Biochemist: The target is the transcriptional regulatory protein CutR: MEPHQKDRRPLGVPCERISDVRVLVVEDEQLLADAVATGLRREAMAVDVVYDGAAALERVGVNDYDVIVLDRDLPLVHGDDVCRRVVELQMPTRVLMLTASGDVSDRVEGLEIGADDYLPKPFAFTELIARVRALGRRTSVPLPPVLERAGIKLDPNRREVFRDGREIQLAPKEFAVLEVLLRSEGAVVSAEQLLEKAWDENTDPFTNVVRVTVMTLRRKLGEPAVIVTVPGSGYRI

The starting minibinder is: SRERRREDAALRKRSLALLDKYKRRLEEIGDPDSPAFRDLLDEALQAKYDLVILGTTSGMNPSERRRLLDFIDFLKRFQ

The two are predicted to dock like this:
């Protein structure tokens, strides 16, 4: 039994408490945005940050997020407009609106726009986490199908991985790396792309984290090796 | 209101003092790999998140903001 699996007991500890909720944080106050993102990442969430509503609309157009943490009072493109657009497009993404006050009128307006929940400022960080997790559990849109390649089956819904019928316990980032490689269907994925897709765009330039994660993933997947290093280019399965 | 502003300012002052206390306790333990350090670091990070939320919502004067930024930089060395 590998040491880190003791901390992630498959039988007694629900994996969803450390599960990868994909979050977009939209907040024009950079100090707040960065603190929220850092804190959510420590809670095993995958977090992207943008600082205005136009950037938010671009990101929801190209990435699948479980939850958007959306400041209502954004410059240029107001948070209400971002929320309204997500609702108009019938996205499965859930919206947590951050408001300047907890007045009943603000809550009613948020519900009329179609936000799934709201949180008045200032808020306790633990309350933010709880609401983000609750919304991440409520998606009604089916997750993508089981991914299969080279004897590996990965179920994004159940967060389960099998190799030739044997279940393999992976840490959240190992799971994310494997998922990206499988979705790439044999194409080479660079370390930079893995950082961007499995960690986030705001990752520390400490480049060894991808290599270490792939090394551990290789060990857990076992023989014969299925992850191929393409020197100078990246990884593929 | 004036009452809300005074309450927020008092809370910011207490929160900044709490961060100073966390810094001193972390420095006293010293070893960033020890379990005692890692546990206290988690507490310090929680206090930091709450003060950032409070300060960005209720405002911080430049001195308070500098102290918070210095504390953020201190904690980054161990994250």
């Amino acid at each position: 039994m590998e040491p880190h699996q003791k901390d992630r007991r498959p039988l007694g500890v629900p994996c969803e408490r450390i599960s990868d909720v994909r979050v977009l944080v939209v907040e024009d106050e950079q100090l707040l945005a960065d603190a929220v993102a850092t804190g959510l990442r420590r809670e095993a969430m995958a977090v992207d940050v943008v600082y205005d509503g136009a950037a938010a609309l671009e990101r929801v157009g190209v990435n699948d997020y479980d939850v958007i943490v959306l400041d209502r009072d954004l410059p240029l493109v107001h948070g209400d407009d971002v929320c309204r657009r997500v609702v108009e497009l019938q996205m499965p993404t859930r919206v947590l609106m951050l408001t300047a006050s907890g007045d009943v009128s603000d809550r009613v307006e948020g519900l009329e726009i179609g936000a799934d929940d709201y949180l008045p400022k200032p808020f306790a960080f633990t309350e933010l986490i709880a609401r983000v997790r609750a919304l991440g559990r409520r998606t009604s849109v089916p997750l993508p199908p089981v991914l299969e390649r080279a004897g590996i089956k990965l179920d994004p819904n159940r967060r389960e991985v099998f190799r030739d019928g044997r279940e393999i316990q992976l840490a959240p980032k190992e799971f994310a790396v494997l998922e990206v490689l499988l979705r790439s269907e044999g194409a080479v994925v660079s370390a930079e792309q893995l950082l961007e897709k499995a960690w986030d765009e705001n990752t520390d330039p400490f480049t060894n984290v991808v290599r270490v994660t792939v090394m551990t993933l290789r060990r857990k997947l076992g023989e014969p090796a299925v992850i191929v290093t393409v020197p100078g280019s990246g990884y593929r399965i | 209101s004036r009452e809300r502003r005074r309450e927020d300012a008092a809370l910011r002052k207490r929160s900044l003092a709490l961060l100073d206390k966390y810094k001193r306790r972390l420095e006293e333990i010293g070893d960033p790999d020890s379990p005692a350090f890692r546990d206290l670091l988690d507490e310090a990070l929680q206090a930091k998140y709450d003060l950032v939320i409070l300060g960005t919502t209720s405002g911080m004067n430049p001195s308070e903001r500098r102290r918070l930024l210095d504390f953020i930089d201190f904690l980054k060395r161990f994250q």

All structures and effects here come from computation, not from experiment.

What happens with L45P, in the binder's second helix?

Structural biologist: Leu45 rests against the target's Arg42. The swap is predicted to diminish binding greatly, and no reliable binding arrangement emerges. Proline lacks a backbone amide hydrogen, so it probably disrupts the helix facing CutR.

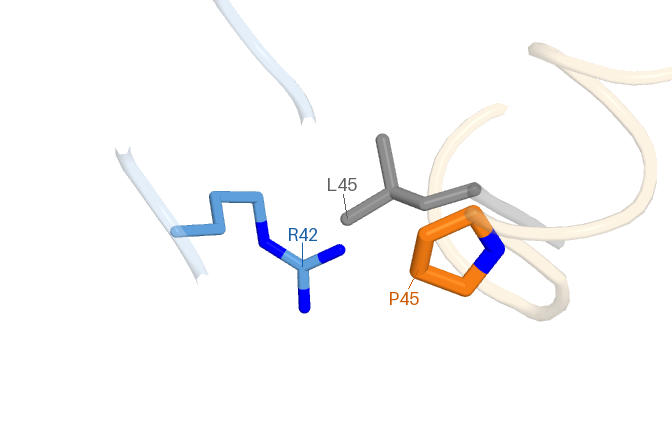
L45P beside Arg42, with the old side chain gray, the new one orange and target residues blue. In every panel, a dashed line is a polar contact in that particular model; a bond that most other predictions lack is treated as absent in the text.

Biochemist: What about R65E+I72H, in the third helix?

Structural biologist: Arg65 forms a salt bridge with CutR's Glu29, and Ile72 grazes its Leu31. The modelled interaction gets much weaker, and the binder's placement becomes uncertain. Repulsion between the two glutamates is plausible, though the histidine may contribute.

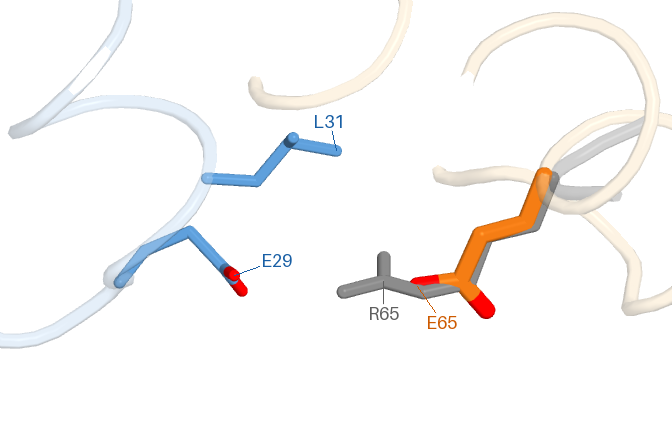
R65E near target Glu29 and Leu31, with the mutant laid onto the parent's pose.

Biochemist: And L45Q+Y49F+M60I?

Structural biologist: On the second helix, Leu45 meets the target's Arg42 and Tyr49 lies against its Gly39 and Phe125. Met60, in a binder loop, has no lasting contact. The predicted effect is negative. Gln45 still meets Arg42, while Phe49 touches target Ala35, Val36, Phe123 and Phe125. The binder's Ile53, Leu54 and Thr56 lose contact with CutR's Phe125, Pro122 and Leu31, respectively, suggesting that the helix sits less snugly.

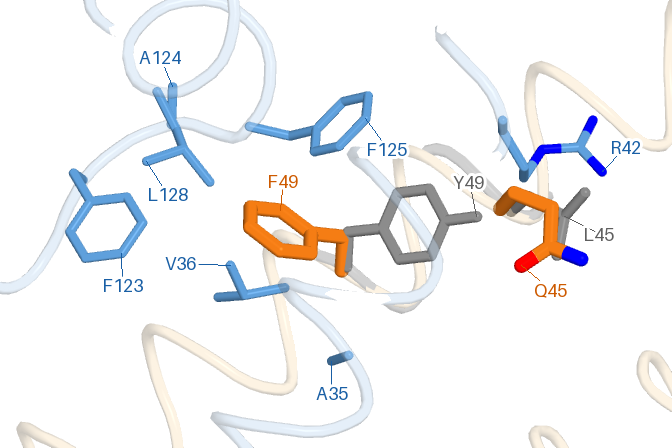
Y49F and L45Q with target residues including Ala35, Val36, Arg42, Phe123 and Phe125.

Biochemist: What does L11R do?

Structural biologist: Leu11 is in the first helix and makes no regular contact with CutR. This swap is predicted to boost binding and enters the parent sequence. Arg11 only brushes the target's Pro122, which hardly explains the gain.

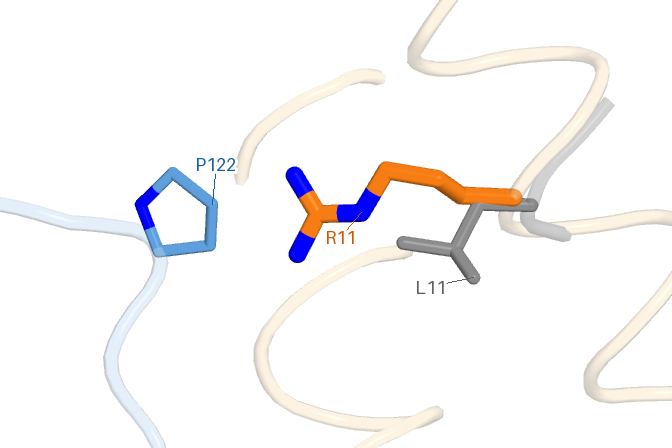
L11R near the target's Pro122.

Biochemist: How does A36E+L45H compare with that parent?

Structural biologist: Both sites are on the second helix, Ala36 with no steady partner and Leu45 against CutR's Arg42. The mutant is superior by the score, so both swaps carry forward. His45 keeps the Arg42 contact, Glu36 gains none, and the binder's Pro35 now meets target Arg219. A compact polar ring may suit arginine better than leucine does, but the two swaps aren't separated.

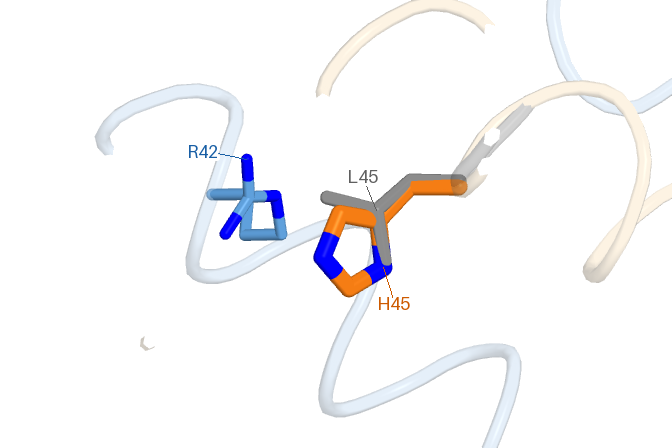
L45H beside target Arg42, with the old binder laid onto the new pose.

Biochemist: Where does D50N+I53M lead?

Structural biologist: On the same helix, Asp50 hydrogen-bonds to the backbone of CutR's Phe125, and Ile53 nestles among its Leu32, Pro122, Phe123 and Phe125. The predicted effect is strongly negative. Asn50 holds no lasting contact, and Met53 keeps three partners but misses Phe125. Nearby contacts shift too, with the binder's Tyr49 trading target Gly39 for Phe123. Aspartate's charged carboxylate may be the better acceptor for a backbone hydrogen bond, though the flexible methionine could share the blame.

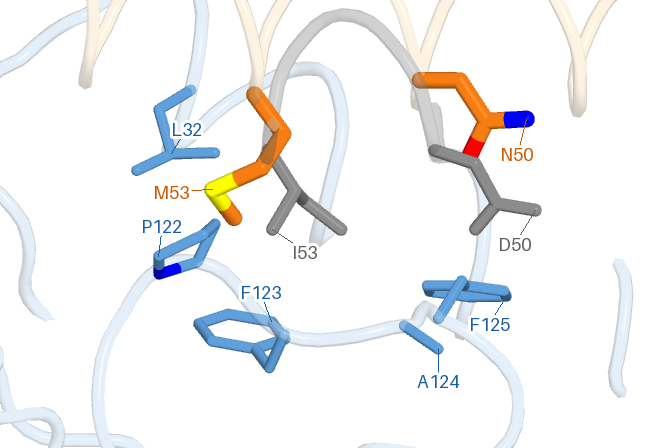
I53M and D50N with target Leu32, Pro122, Phe123, Ala124 and Phe125.

Biochemist: What about Y49F alone?

Structural biologist: Here Tyr49 covers the target's Ala35, Gly39 and Phe125. Removing its hydroxyl is predicted to destabilize the complex. Phe49 keeps Ala35 and Phe125 but loses Gly39, and the binder's Ile53 again parts from Phe125. The hydroxyl probably extends the ring's reach over the space that glycine leaves open.

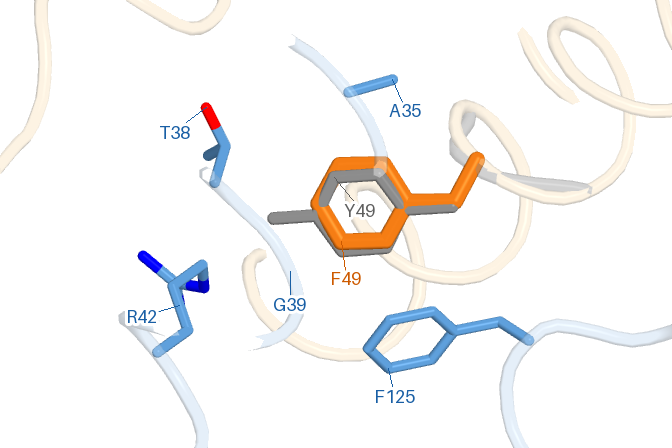
Y49F near target Ala35, Gly39 and Phe125, with the old binder laid onto the new pose.

Biochemist: How does D42P+R65M fare?

Structural biologist: The binder's Asp42, in the second helix, forms a salt bridge with CutR's Arg42. In this parent, Arg65 only skims target Glu29 and Leu31. The modelled interaction gets weaker. Pro42 loses the bridge, Met65 leans on Leu31, and the binder's Pro35 leaves target Arg219. Losing a charge pair and straining the helix could both matter, but the methionine's share is unknown.

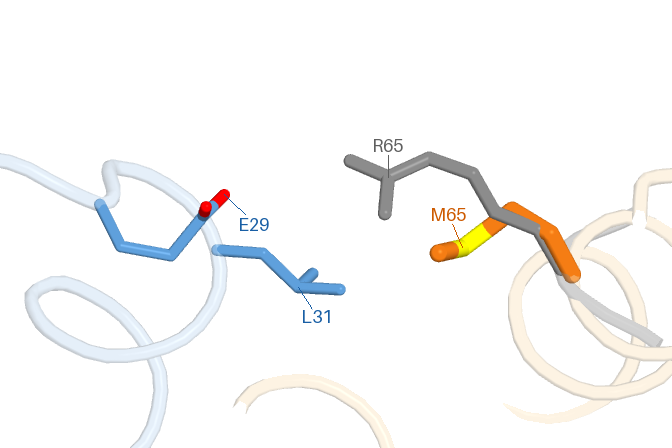
R65M beside the target's Glu29 and Leu31.

Biochemist: And R38N+H45Y?

Structural biologist: Arg38, early in the second helix, lightly touches CutR's Val212 and Thr216, while His45 lies against its Arg42. This mutant is inferior by the score. Asn38 has no regular partner, and Tyr45 still meets Arg42. Either the lost reach at position 38 or the larger ring at 45 might be responsible.

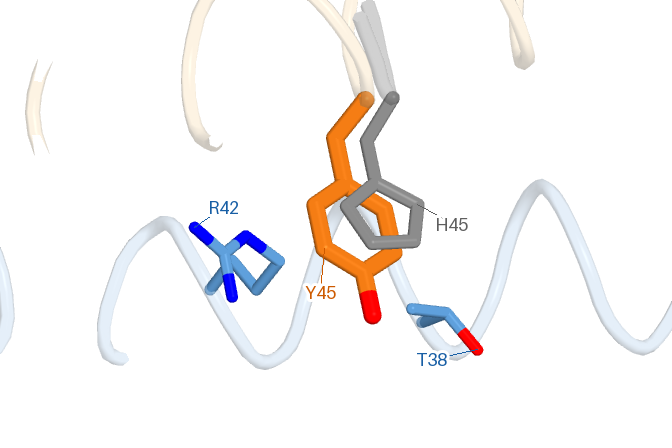
H45Y with target Thr38 and Arg42.

Biochemist: What if those positions change by R38D+H45Q?

Structural biologist: The starting contacts are the same: Arg38 grazes target Val212 and Thr216, and His45 meets target Arg42. The pair is predicted to diminish binding. Asp38 makes no steady contact, while Gln45 stays on Arg42. Both mutants remove the same arginine and histidine, so neither shows which loss matters more.

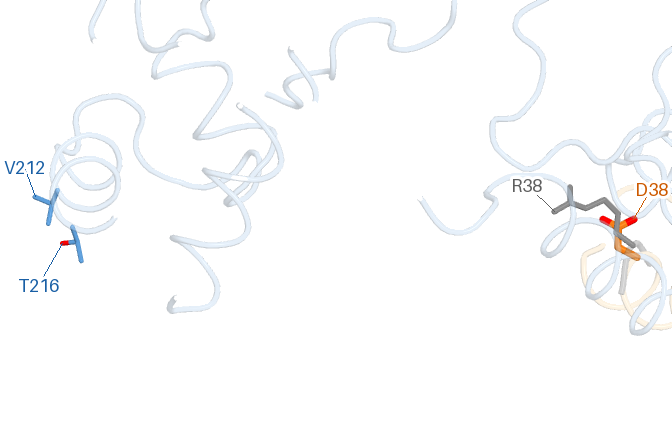
R38D near the target's Val212 and Thr216.

Biochemist: What comes of H45E+Q46D?

Structural biologist: His45 rests on CutR's Arg42, and its neighbour Gln46 brushes target Phe125 and Thr126. The swaps are predicted to destabilize the complex greatly. Yet Glu45 still touches Arg42, Asp46 forms a salt bridge with it, and the binder's Arg65 regains its bridge to target Glu29, although Pro35 loses target Arg219. These contacts don't explain so large a drop. Perhaps two more acids between the binder's Asp42 and Asp50 crowd the helix with negative charge.

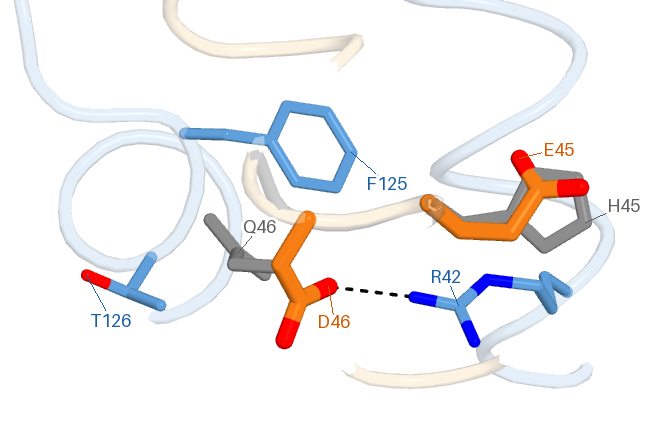
Q46D and H45E with target Arg42, Phe125 and Thr126.

Biochemist: How about R24A+Q46L+K48G?

Structural biologist: Arg24 in the first helix and Lys48 in the second have no lasting contact with CutR, and Gln46 just reaches its Phe125 and Thr126. The modelled interaction gets stronger, and all three swaps join the parent sequence. Leu46 settles against Thr126, while Ala24 and Gly48 gain no partners and Pro35 drops its contact with target Arg219. Leucine may suit threonine's methyl group, but indirect effects of the other swaps can't be excluded.

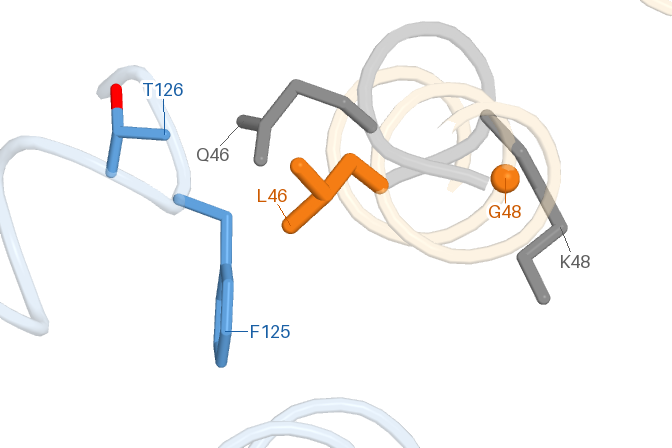
Q46L and K48G with the target's Phe125 and Thr126.

Biochemist: What does D50L+V52I+T57L do to this parent?

Structural biologist: Along the second helix, Asp50 bonds to the backbone of target Phe125, Val52 fits against target Leu31, Leu32 and Ala35, and Thr57 meets target Lys121 and Pro122. The mutant is far inferior by the score, with no dependable model of the complex. Leucine's side chain cannot replace aspartate's hydrogen bond, and the added bulk at 52 and 57 may also interfere.

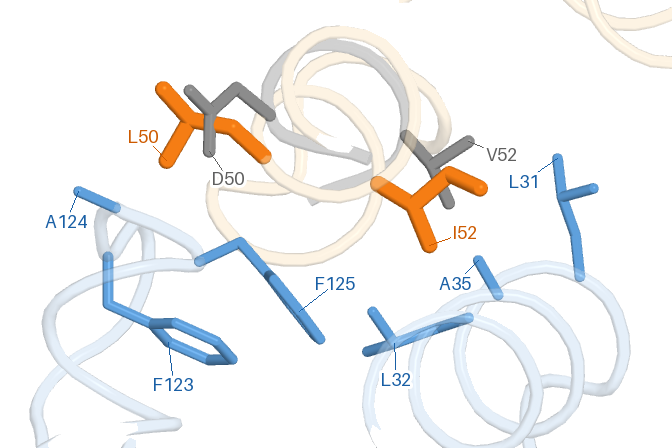
D50L and V52I near target Leu31, Leu32, Ala35 and Phe125, with the mutant laid onto the parent's pose.

Biochemist: And D33N+D50I?

Structural biologist: Asp33 sits in a loop without a steady target partner, whereas Asp50 makes that backbone bond to CutR's Phe125. The swaps are predicted to diminish binding sharply, and the binder can't be placed with confidence. The lost hydrogen bond is the likelier cause. Three different replacements of Asp50 now coincide with large drops, although each comes with other changes.

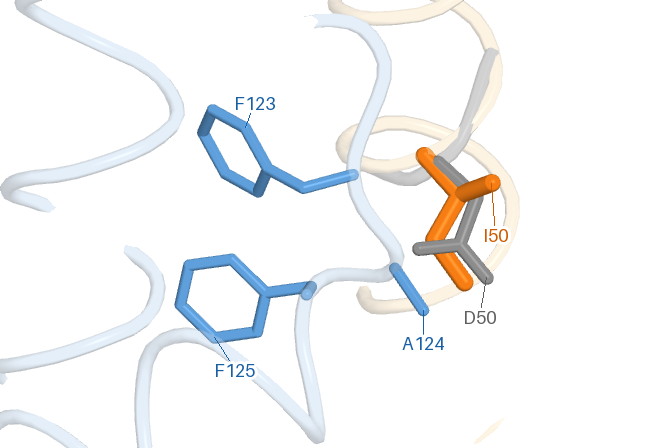
D50I near target Phe123, Ala124 and Phe125, with the mutant laid onto the parent's pose.

Biochemist: What happens with D33M+V52L+I53D?

Structural biologist: Asp33 has no regular contact, Val52 touches CutR's Leu31, Leu32 and Ala35, and Ile53 here lies on its Pro122, Phe123 and Phe125. The predicted effect is large and negative, leaving no trustworthy bound arrangement. Putting a charged aspartate against those nonpolar rings is probably costly, though leucine could also fit poorly at 52.

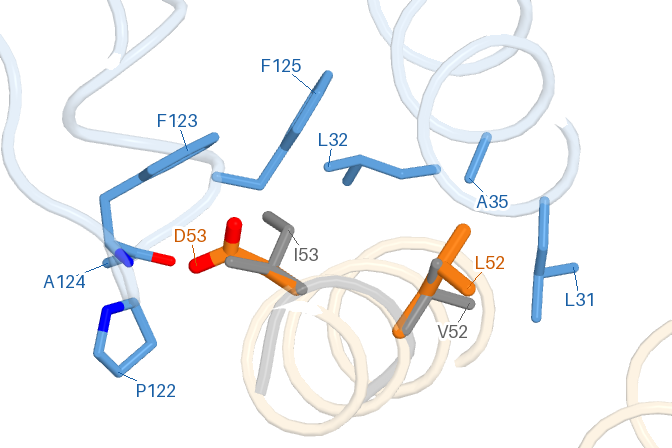
I53D and V52L near target Leu31, Leu32, Pro122, Phe123 and Phe125, with the mutant laid onto the parent's pose.

Biochemist: What about T57W?

Structural biologist: Thr57, near the end of the second helix, sits against the target's Lys121 and Pro122. With tryptophan, the modelled interaction gets far weaker. Trp57 keeps both partners and adds target Leu32, while the binder's Tyr49 exchanges target Ala35 for Arg42. That change two turns away suggests that the bulky ring nudges the helix out of position.

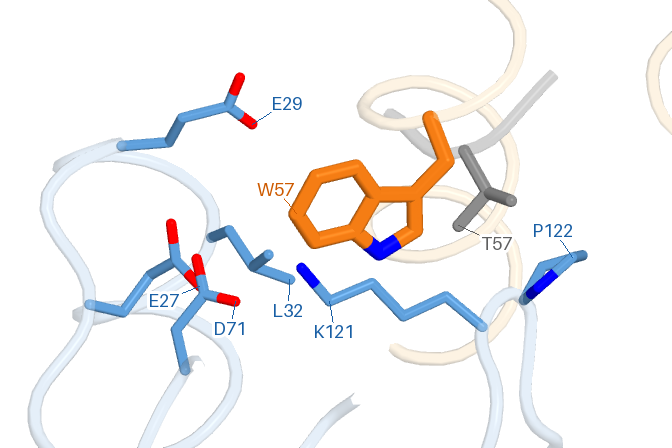
T57W among target residues including Glu29, Leu32, Lys121 and Pro122.

Biochemist: And H45W?

Structural biologist: In this parent, His45 both rests against CutR's Arg42 and hydrogen-bonds to it. The swap is predicted to destabilize the complex. Trp45 touches target Thr38 as well as Arg42, but the hydrogen bond is gone and the binder's Tyr49 loses target Ala35. Histidine has a ring nitrogen that can accept a hydrogen bond from arginine. Tryptophan has no such acceptor, and its extra surface apparently doesn't compensate.

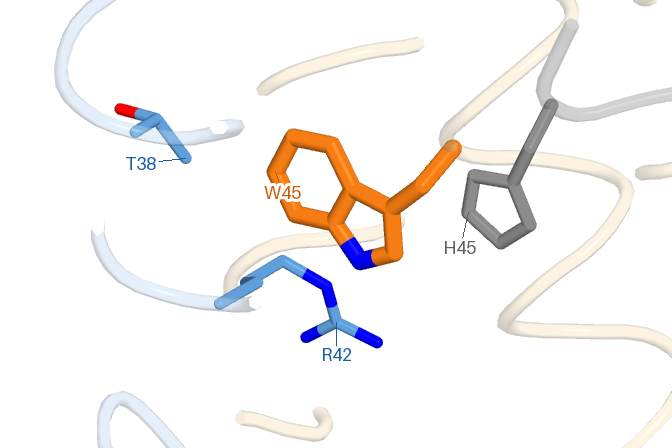
H45W beside the target's Thr38 and Arg42.

Biochemist: Which design comes out best overall?

Structural biologist: The one carrying L11R+R24A+A36E+L45H+Q46L+K48G. It is predicted to bind far better than the starting design, and its interface is modelled with confidence. Its sequence is: SRERRREDAARRKRSLALLDKYKARLEEIGDPDSPEFRDLLDEAHLAGYDLVILGTTSGMNPSERRRLLDFIDFLKRFQ

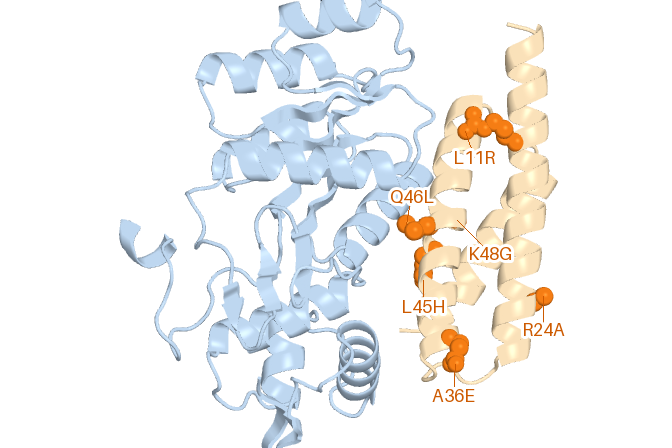
The whole final complex, with CutR pale blue, the binder pale orange and side chains that differ from the start as orange spheres.

Biochemist: So what does CutR want from a binder?

Structural biologist: The predictions favor one helix carrying the interface, with nonpolar packing beside a few well-placed polar bonds. The binder's Val52 and Ile53 supply medium-sized hydrophobic side chains, the first for target Leu31, Leu32 and Ala35, the second for target Pro122, Phe123 and Phe125. Tyr49 spans target Ala35, Gly39 and Phe125 and does better with its hydroxyl. Asp50 appears to anchor the helix to the Phe125 backbone.

Around CutR's Arg42, the favored binder offers Asp42 for a salt bridge and His45 for packing and a hydrogen bond. Leu46 against target Thr126 looks useful, though its contribution isn't isolated. At the far end of the helix, compact threonines serve: Thr56 on target Glu29, Leu31 and Leu32, and Thr57 on target Lys121 and Pro122.

The predictions argue against proline within this helix, phenylalanine at 49 and tryptophan at 45 or 57. Less directly, since several swaps come together, they discourage replacing Asp50, putting a charge at 53, clustering acids at 45 and 46, or facing target Glu29 with an acid at 65. Extra contacts or salt bridges alone don't ensure stronger predicted binding.